Designing a minibinder against YwiB

The target is the beta-barrel protein YwiB.

Target sequence: MPDKRSVTVSFQSWQQEGAQQSILSGELYKLRSGWTLIYREPPDENGIETINTLFVHENEIRLRRRGTIFLEQSFREGATLPGKMETPYGSHDVEALTSLLEIELSDSGGVIEWKYDLLMQDQEVGSFHVRLDIQEEQAG

Starting binder sequence: MDLKEVLATIKSILSKVFDTSDQEFQALLLKVIKAVQEAKKDPSKEDEVKEDVKEAREYAKKNNYPELAEILEKLEKKVQ

The predicted pose of the binder on its target:
Amino acid sequence: MPDKRSVTVSFQSWQQEGAQQSILSGELYKLRSGWTLIYREPPDENGIETINTLFVHENEIRLRRRGTIFLEQSFREGATLPGKMETPYGSHDVEALTSLLEIELSDSGGVIEWKYDLLMQDQEVGSFHVRLDIQEEQAG
Amino acid sequence: MDLKEVLATIKSILSKVFDTSDQEFQALLLKVIKAVQEAKKDPSKEDEVKEDVKEAREYAKKNNYPELAEILEKLEKKVQ
């Protein structure tokens, strides 16, 4: 069975209007070739919860974000990688140009931090800076 | 209809709201972008672009995005 740990995820995101910070619950799975982190965002105004699954490898992460919008996007520092975004109204091909990816994980947690530009049809639609501080929850 | 201007305007608005919790607004803006992409291939679909811009403007006004609603209103008038 995969090694599973309950974690607290301190989510920080920087954008034009300032930083957002949230404390989220999650699960960290240790795998042979990396980790998988699952963390949940509270329901929006329509009651829709967003579930994030982050597949973590040595030099690459892949985010699967499932809520009102579905996003699947890989990030590798210095690379532009394809992704897919789906909404109730259709699918969009996207790309992410990642300028920073830092991964420091152990069995008890750590840090994942990345910066990227999201592109649609070669036009930047946003620049993002995300940091996850991951801490194992103590049993007692 | 100036599809390039519509696309540029909508992507600019989307970049301002993309990392917010308002995923419904984001979805409406992406819907406009998709309609523009289809109208580039088939001009008979320009009516869909007009309707989708209107829907985004109505959302912006109802949900307290007054500056973005103004931008969308100006765009809506241009695509009449």

All structures and binding outcomes here are computed predictions, not measurements.

What happens when the starting binder, our first parent, takes the mutations Phe18Met/Leu30His/Lys34Thr? It is predicted to bind worse, and the parent stays. In the parent, binder Phe18 and Leu30 cover a largely nonpolar target patch including Met85, Leu118 and Met120, while Lys34 hydrogen-bonds to the backbone of target Ser91. The new design has no reliable placement. A polar histidine may suit that patch poorly, but the three mutations cannot be separated.

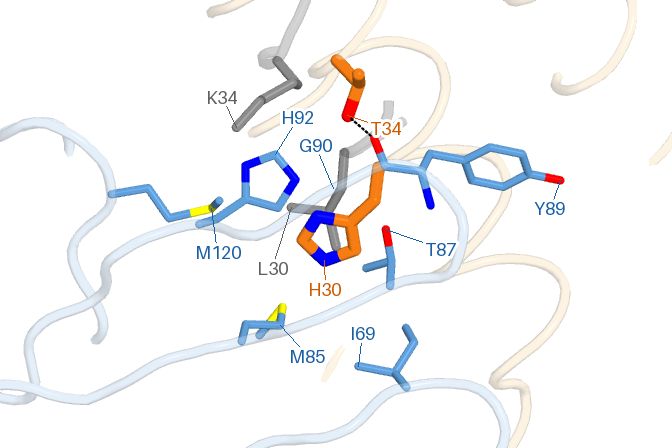
Leu30His/Lys34Thr near target Met85, His92 and Met120, with old side chains gray, new ones orange and target residues blue. Each close-up shows one of several predicted models, with close polar atoms joined by dashes; the text follows the consensus of the predictions, so the two can differ.

How about Ala27Pro/Leu30Lys, both in the binder's second helix? Predicted affinity is lower, and neither is kept. Binder Ala27 normally rests against target Thr87 and Tyr89. The new complex is too uncertain to read, though proline could disturb the helix and lysine would bring a charge between two target methionines.

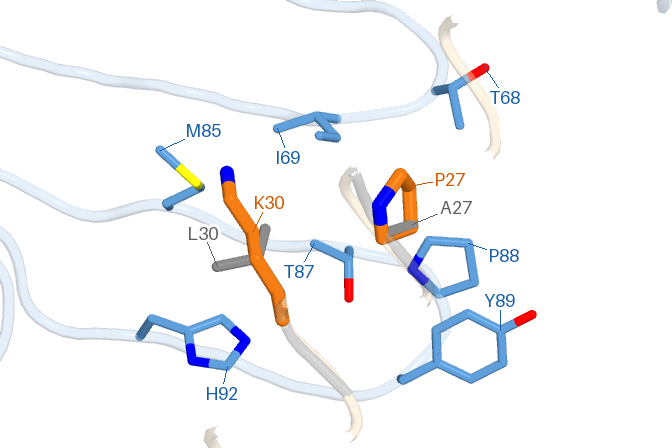
Ala27Pro/Leu30Lys laid onto the parent's pose, near target Met85, Thr87 and Tyr89.

What does Gln23Glu/Lys34Leu do to the same helix? This design is predicted to bind far better and becomes the parent. Binder Glu23 keeps glutamine's hydrogen bonds to the backbone of target Thr68 and Ile69, and trades one with Thr50 for a salt bridge with Arg65. Binder Leu34 gives up the Ser91 bond and lies against target His92, Met120 and Gln121. Charge pairing and nonpolar packing could both contribute.

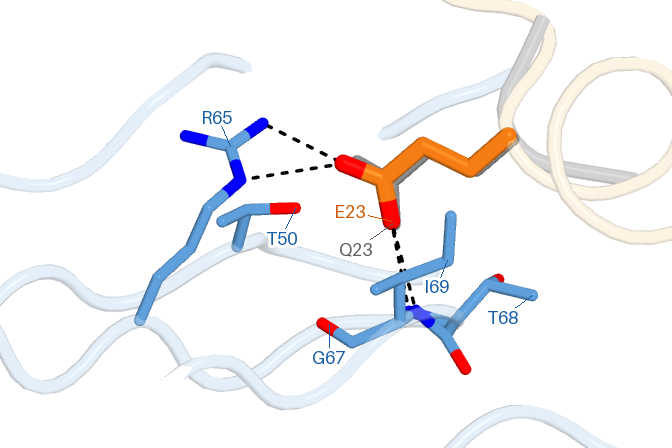
Gln23Glu beside target Thr50, Arg65, Thr68 and Ile69.

What would you expect from the aromatic set Lys11Tyr/Leu34Phe/Glu55Trp? The calculation strongly disfavors it, so the parent stands. Beforehand, binder Lys11 meets target Gln123, Leu34 sits by His92, and Glu55, on the third helix, only grazes Tyr89. No dependable pose emerges afterward; perhaps one or more of the rings is too bulky.

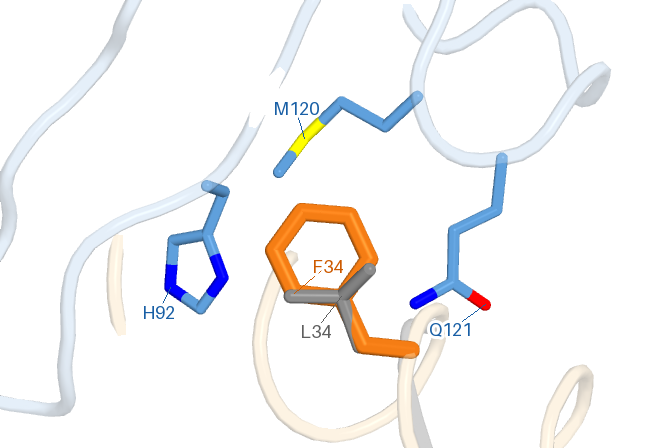
Leu34Phe superimposed on the parent's pose, with target His92, Met120 and Gln121.

Where does Leu7Arg/Lys11Leu/Ile33Leu/Lys77Arg lead? It gives a better predicted binder, and all four mutations carry forward. On the first helix, binder Leu7 touched target Gln123, whereas Arg7, a hydrogen-bond donor, bonds to the side chain and backbone of Gln121. Binder Leu11 keeps the Gln123 contact, Leu33 leaves target Val125, and Arg77 makes no lasting contact. The whole binder also shifts, so the gain cannot be assigned to arginine's new bonds alone.

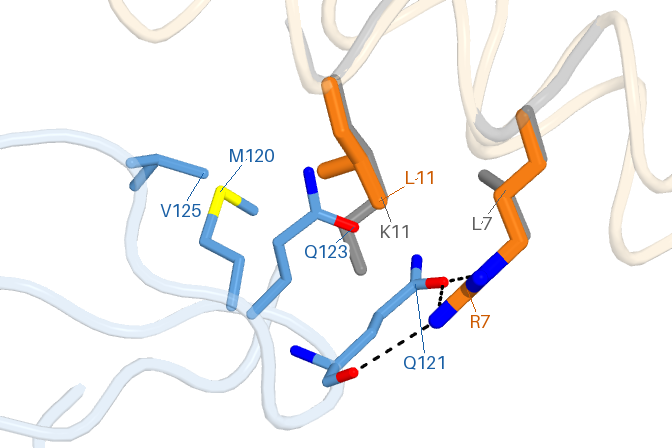
Leu7Arg/Lys11Leu near target Met120, Gln121 and Gln123, with the old binder laid onto the new pose.

And Lys4Glu/Ala8Val/Phe18Met, all on the first helix? Predicted affinity is higher, making this the parent. Binder Phe18 touched target Met85, Leu118, Met120 and Val125; Met18 retains only Met85. Binder Val8 brushes Gln123, Glu4 has no steady partner, and Asp19 moves from target Gln16 to Gln15 and Phe128. A flexible methionine may let the helix settle differently, but the contacts do not clearly explain the gain.

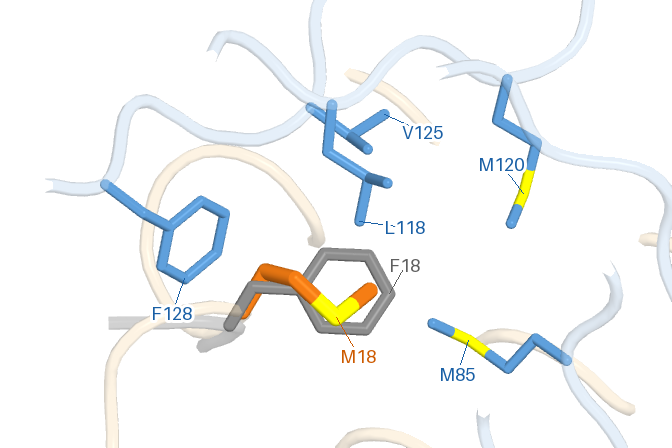
Phe18Met among target Met85, Leu118, Met120, Val125 and Phe128.

How does Val8Met/Ala27Trp/Lys31Val/Leu34Trp fare? It is predicted to bind far worse and is dropped. The parent's Ala27, Lys31 and Leu34 all lean on Tyr89 in a target loop. Two tryptophans might crowd that loop, although the model cannot place this design well enough to show it.

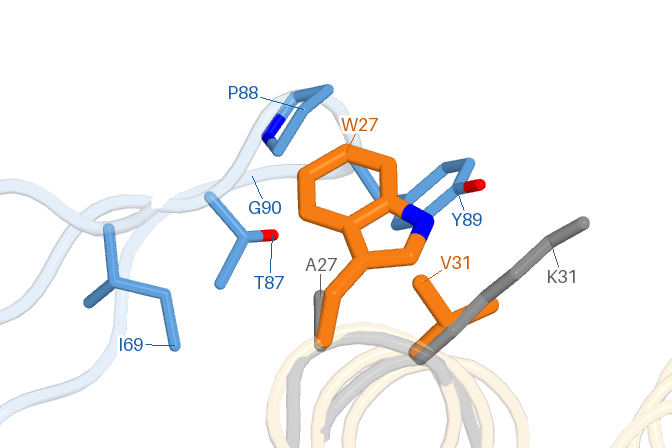
Ala27Trp/Lys31Val laid onto the parent's pose, beside target Thr87, Pro88 and Tyr89.

What if two acidic residues are replaced, through Asp19Lys/Glu24Gln? Predicted binding is about the same, and the parent is retained. Binder Asp19 had a backbone hydrogen bond to target Gln15 and contact with Phe128; Lys19 merely skims Gln15 and Gln16, while binder Met18 picks up Phe128. Binder position 24 makes only glancing contacts either way. Neither negative charge seems essential.

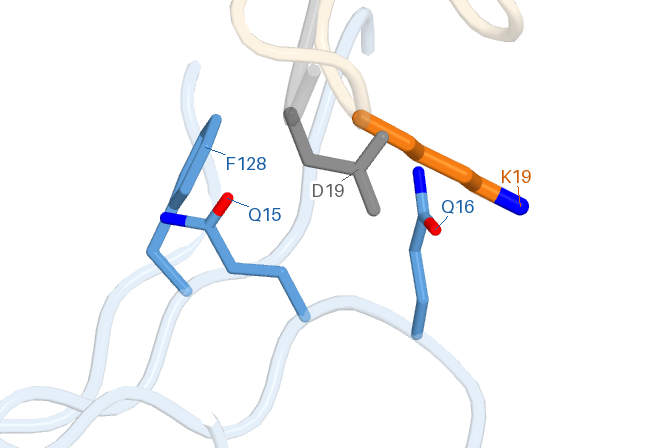
Asp19Lys with target Gln15, Gln16 and Phe128.

What follows from Val8Ser/Leu34Lys, which restores the original lysine? The result is a far poorer predicted binder, and it is set aside. Binder Val8 hardly reached the target, whereas Leu34 lay against target Tyr89, Gly90 and His92. Losing leucine is therefore the likelier cause, but serine could also weaken the first helix, and there is no trustworthy pose to decide between them.

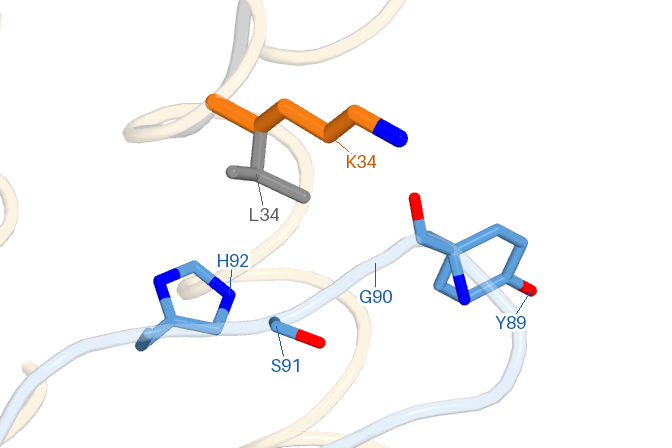
Leu34Lys overlaid on the parent's pose, near target Tyr89, Gly90 and His92.

What about Leu11Tyr/Met18Phe/Ala27Ile/Lys61Glu? Predicted affinity is much lower, and the parent remains. Its Leu11 nestles against target Met120, Gln121 and Gln123, Met18 meets Met85, Ala27 meets Thr87 and Tyr89, and Lys61 has no regular contact. The new design's position is unresolved. Both designs with Tyr11 so far fare badly, hinting at limited room, though neither tests it alone.

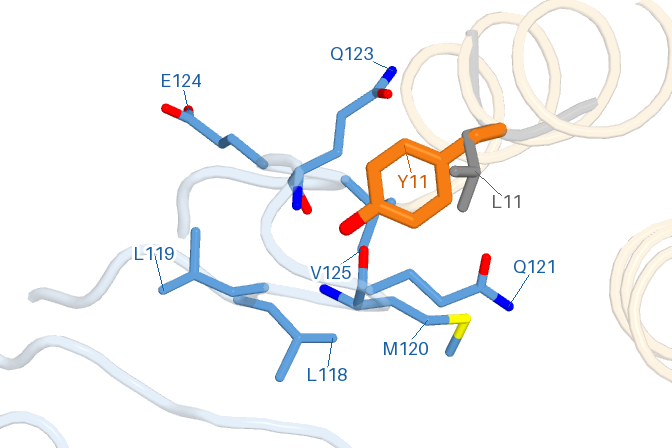
Leu11Tyr laid onto the parent's pose, by target Met120, Gln121 and Gln123.

How does the pair Leu30His/Lys31Val compare? It is heavily disfavored by the calculation and goes no further. Binder Leu30 had packed against target Thr87, His92 and Met120, and Lys31 against Tyr89. Again no convincing complex forms. Every polar replacement at position 30 has accompanied a loss, suggesting a need for a nonpolar side chain, although the short Val31 might also miss Tyr89.

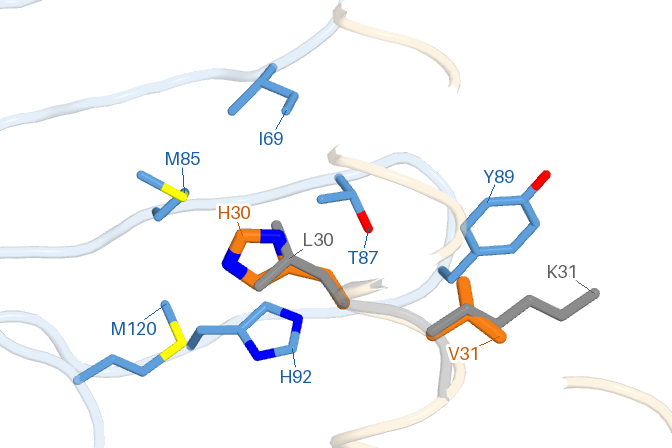
Leu30His/Lys31Val superimposed on the parent's pose, with target Thr87, Tyr89, His92 and Met120.

What if one side chain grows and another shrinks, as in Ala27Ile/Leu34Ala? Predicted affinity is essentially unchanged, so the parent stays. Binder Ile27 exchanges target Thr87 for Thr68 and Ile69 while keeping Tyr89, and Ala34 scarcely reaches Tyr89 and His92. Binder Glu23 loses its bonds to the target backbone and approaches the like-charged Asp44, but keeps its salt bridge. Gains and losses may cancel.

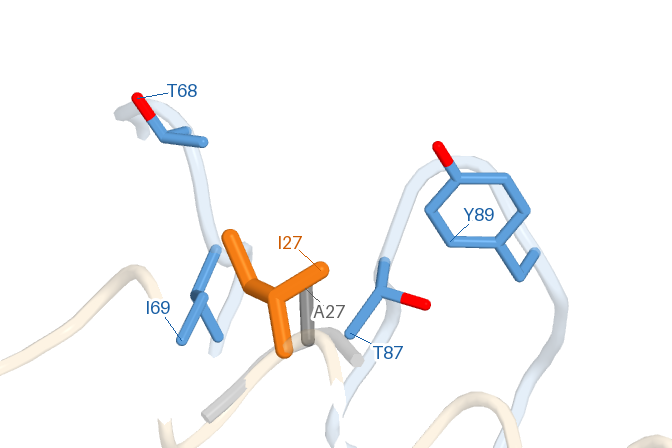
Ala27Ile near target Thr68, Ile69, Thr87 and Tyr89.

Which way does Arg7Trp/Asp19Ile go? This design is predicted to bind worse and is not kept. Binder Trp7 still touches target Gln121 but hydrogen-bonds to Gln123 instead. Binder Ile19 loses the backbone bond to Gln15, and Leu11 loses target Met120. Since replacing Asp19 was tolerated earlier, suspicion falls on position 7, although isoleucine need not behave as lysine did.

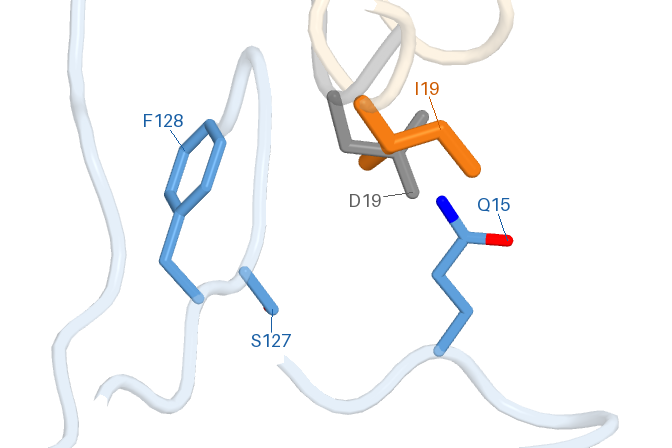
Asp19Ile beside target Gln15, Ser127 and Phe128.

What comes of Glu23Val/Leu30Phe/Leu34Met along the second helix? It is a much poorer predicted binder, leaving the parent in place. Binder Val23 touches target Thr68 but cannot make glutamate's salt bridge or side-chain hydrogen bonds. Binder Phe30 still covers Thr87, His92 and Met120, adding Met85, and Met34 keeps Gly90 and His92. With that packing largely preserved, the lost polar contacts are the most plausible cause.

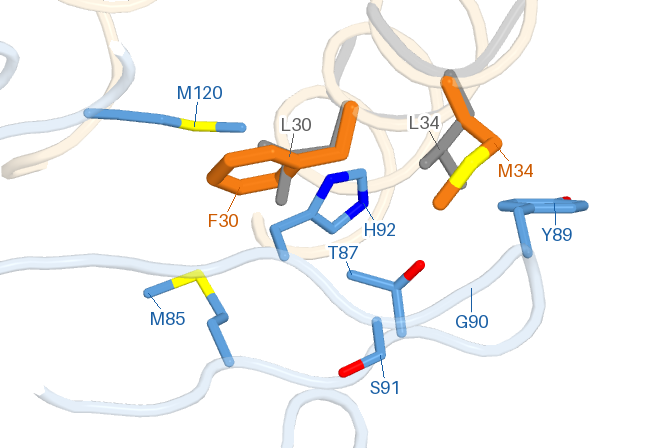
Leu30Phe/Leu34Met with target Met85, Thr87, Gly90, His92 and Met120.

What is the effect of Asp19Lys/Leu30Ile? The calculation favors it, and it becomes the parent. Binder Ile30 keeps target Thr87 and Met120 and trades His92 for Met85, while Lys19 gives up aspartate's contacts for a light touch on Gln15. Binder Met18, Ala27 and Leu28 gain contacts with target Val125, Ile69 and Tyr89, respectively. The earlier design with Lys19 changed little, so isoleucine's branched shape may be what helps, though it is not tested alone.

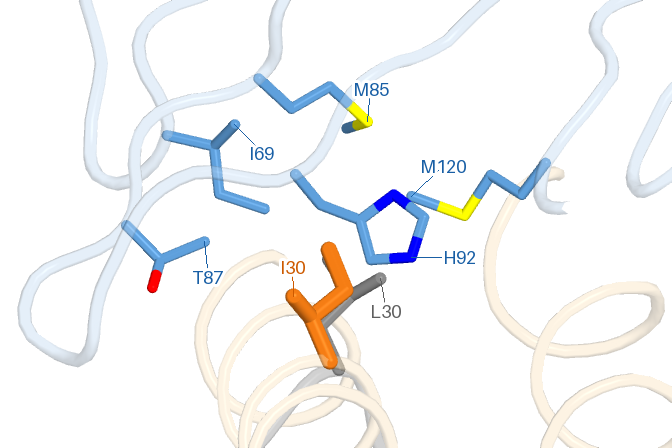
Leu30Ile among target Met85, Thr87, His92 and Met120.

How does the binder respond to Met18Tyr/Lys31Phe? Its predicted affinity is far lower, and both mutations are discarded. The parent's Met18 contacts target Met85 and Val125, and its Lys31 contacts Tyr89. The new design docks differently, with Tyr18 on target Met1 and Pro2 and Phe31 on target Thr53 and Arg64. This suggests the original site does not readily accommodate the pair.

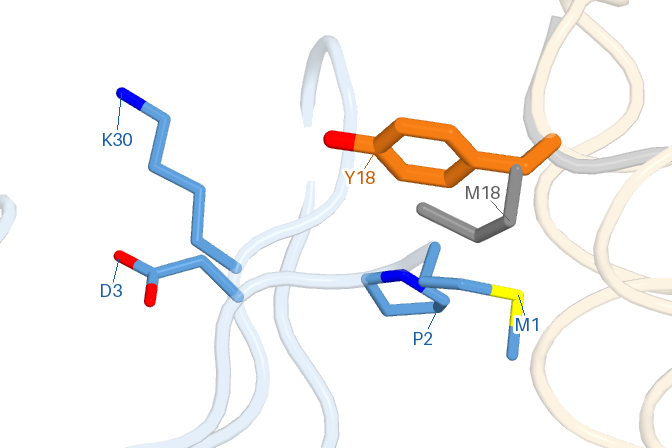
Met18Tyr near target Met1, Pro2 and Asp3, with the old binder laid onto the new pose.

And what of Arg7Lys/Ala27Ile? It is predicted to bind far worse, so the parent holds. Binder Lys7 touches target Gln121 without arginine's hydrogen bond. Binder Ile27 adds target Pro88, but Met18 loses Met85 and Val125, and Glu23 loses its Arg65 salt bridge and nears Asp44. Ile27 was tolerated alongside Ala34 in an earlier parent, so its effect may depend on its neighbors, or Lys7 may bear the cost.

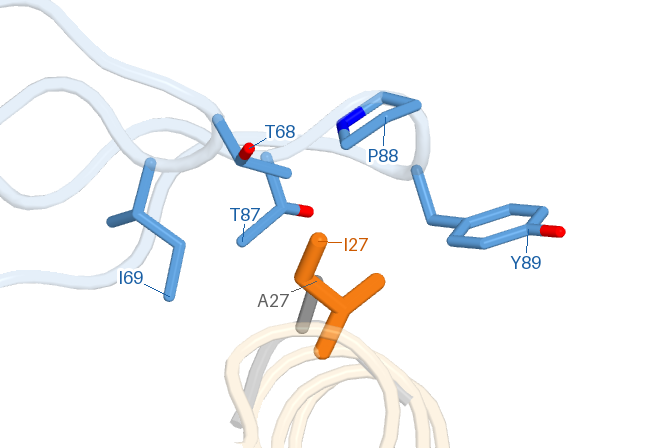
Ala27Ile beside target Ile69, Thr87, Pro88 and Tyr89.

The best design overall is the one formed by adding Asp19Lys/Leu30Ile, and it is predicted to bind far better than the start. It carries Lys4Glu/Leu7Arg/Ala8Val/Lys11Leu/Phe18Met/Asp19Lys/Gln23Glu/Leu30Ile/Ile33Leu/Lys34Leu/Lys77Arg, and its interface is modeled with confidence.

Final binder sequence: MDLEEVRVTILSILSKVMKTSDEEFQALLIKVLLAVQEAKKDPSKEDEVKEDVKEAREYAKKNNYPELAEILEKLERKVQ

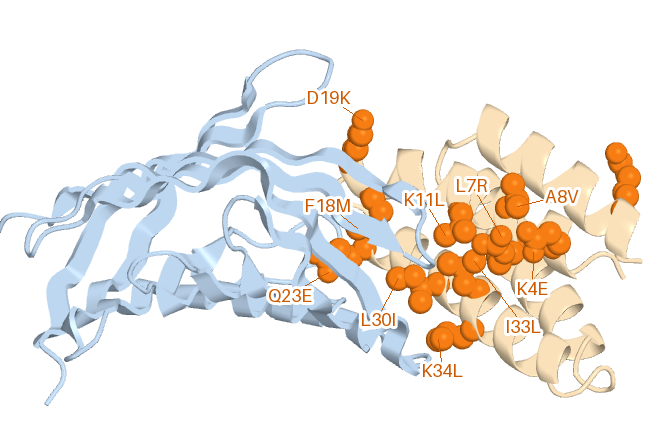
The final complex, with the target pale blue, the binder pale orange and side chains that differ from the start as orange spheres.

What, then, does YwiB want from a binder? The predictions favor a nonpolar face across two helices, flanked by polar contacts. On one side, a glutamate at binder position 23 pairs with target Arg65 and bonds to the backbone of Thr68 and Ile69. On the other, an arginine at position 7 hydrogen-bonds to target Gln121. Between them, the favored side chains are medium-sized and nonpolar: leucine at 11 against target Gln121 and Gln123, methionine at 18 against Met85 and Val125, isoleucine at 30 against Met85, Thr87 and Met120, and leucine at 34 against Gly90 and His92. Binder Leu14 and Ser15 add packing, while Ala27, Leu28 and Lys31 gather around target Tyr89, with the small alanine the safest choice at 27.

The predictions disfavor designs with histidine or lysine at 30, proline at 27, valine in place of Glu23, or new aromatic rings along the contact face. Because every mutation arrives with others, these preferences are firmest for the combinations and remain inferences for any single position.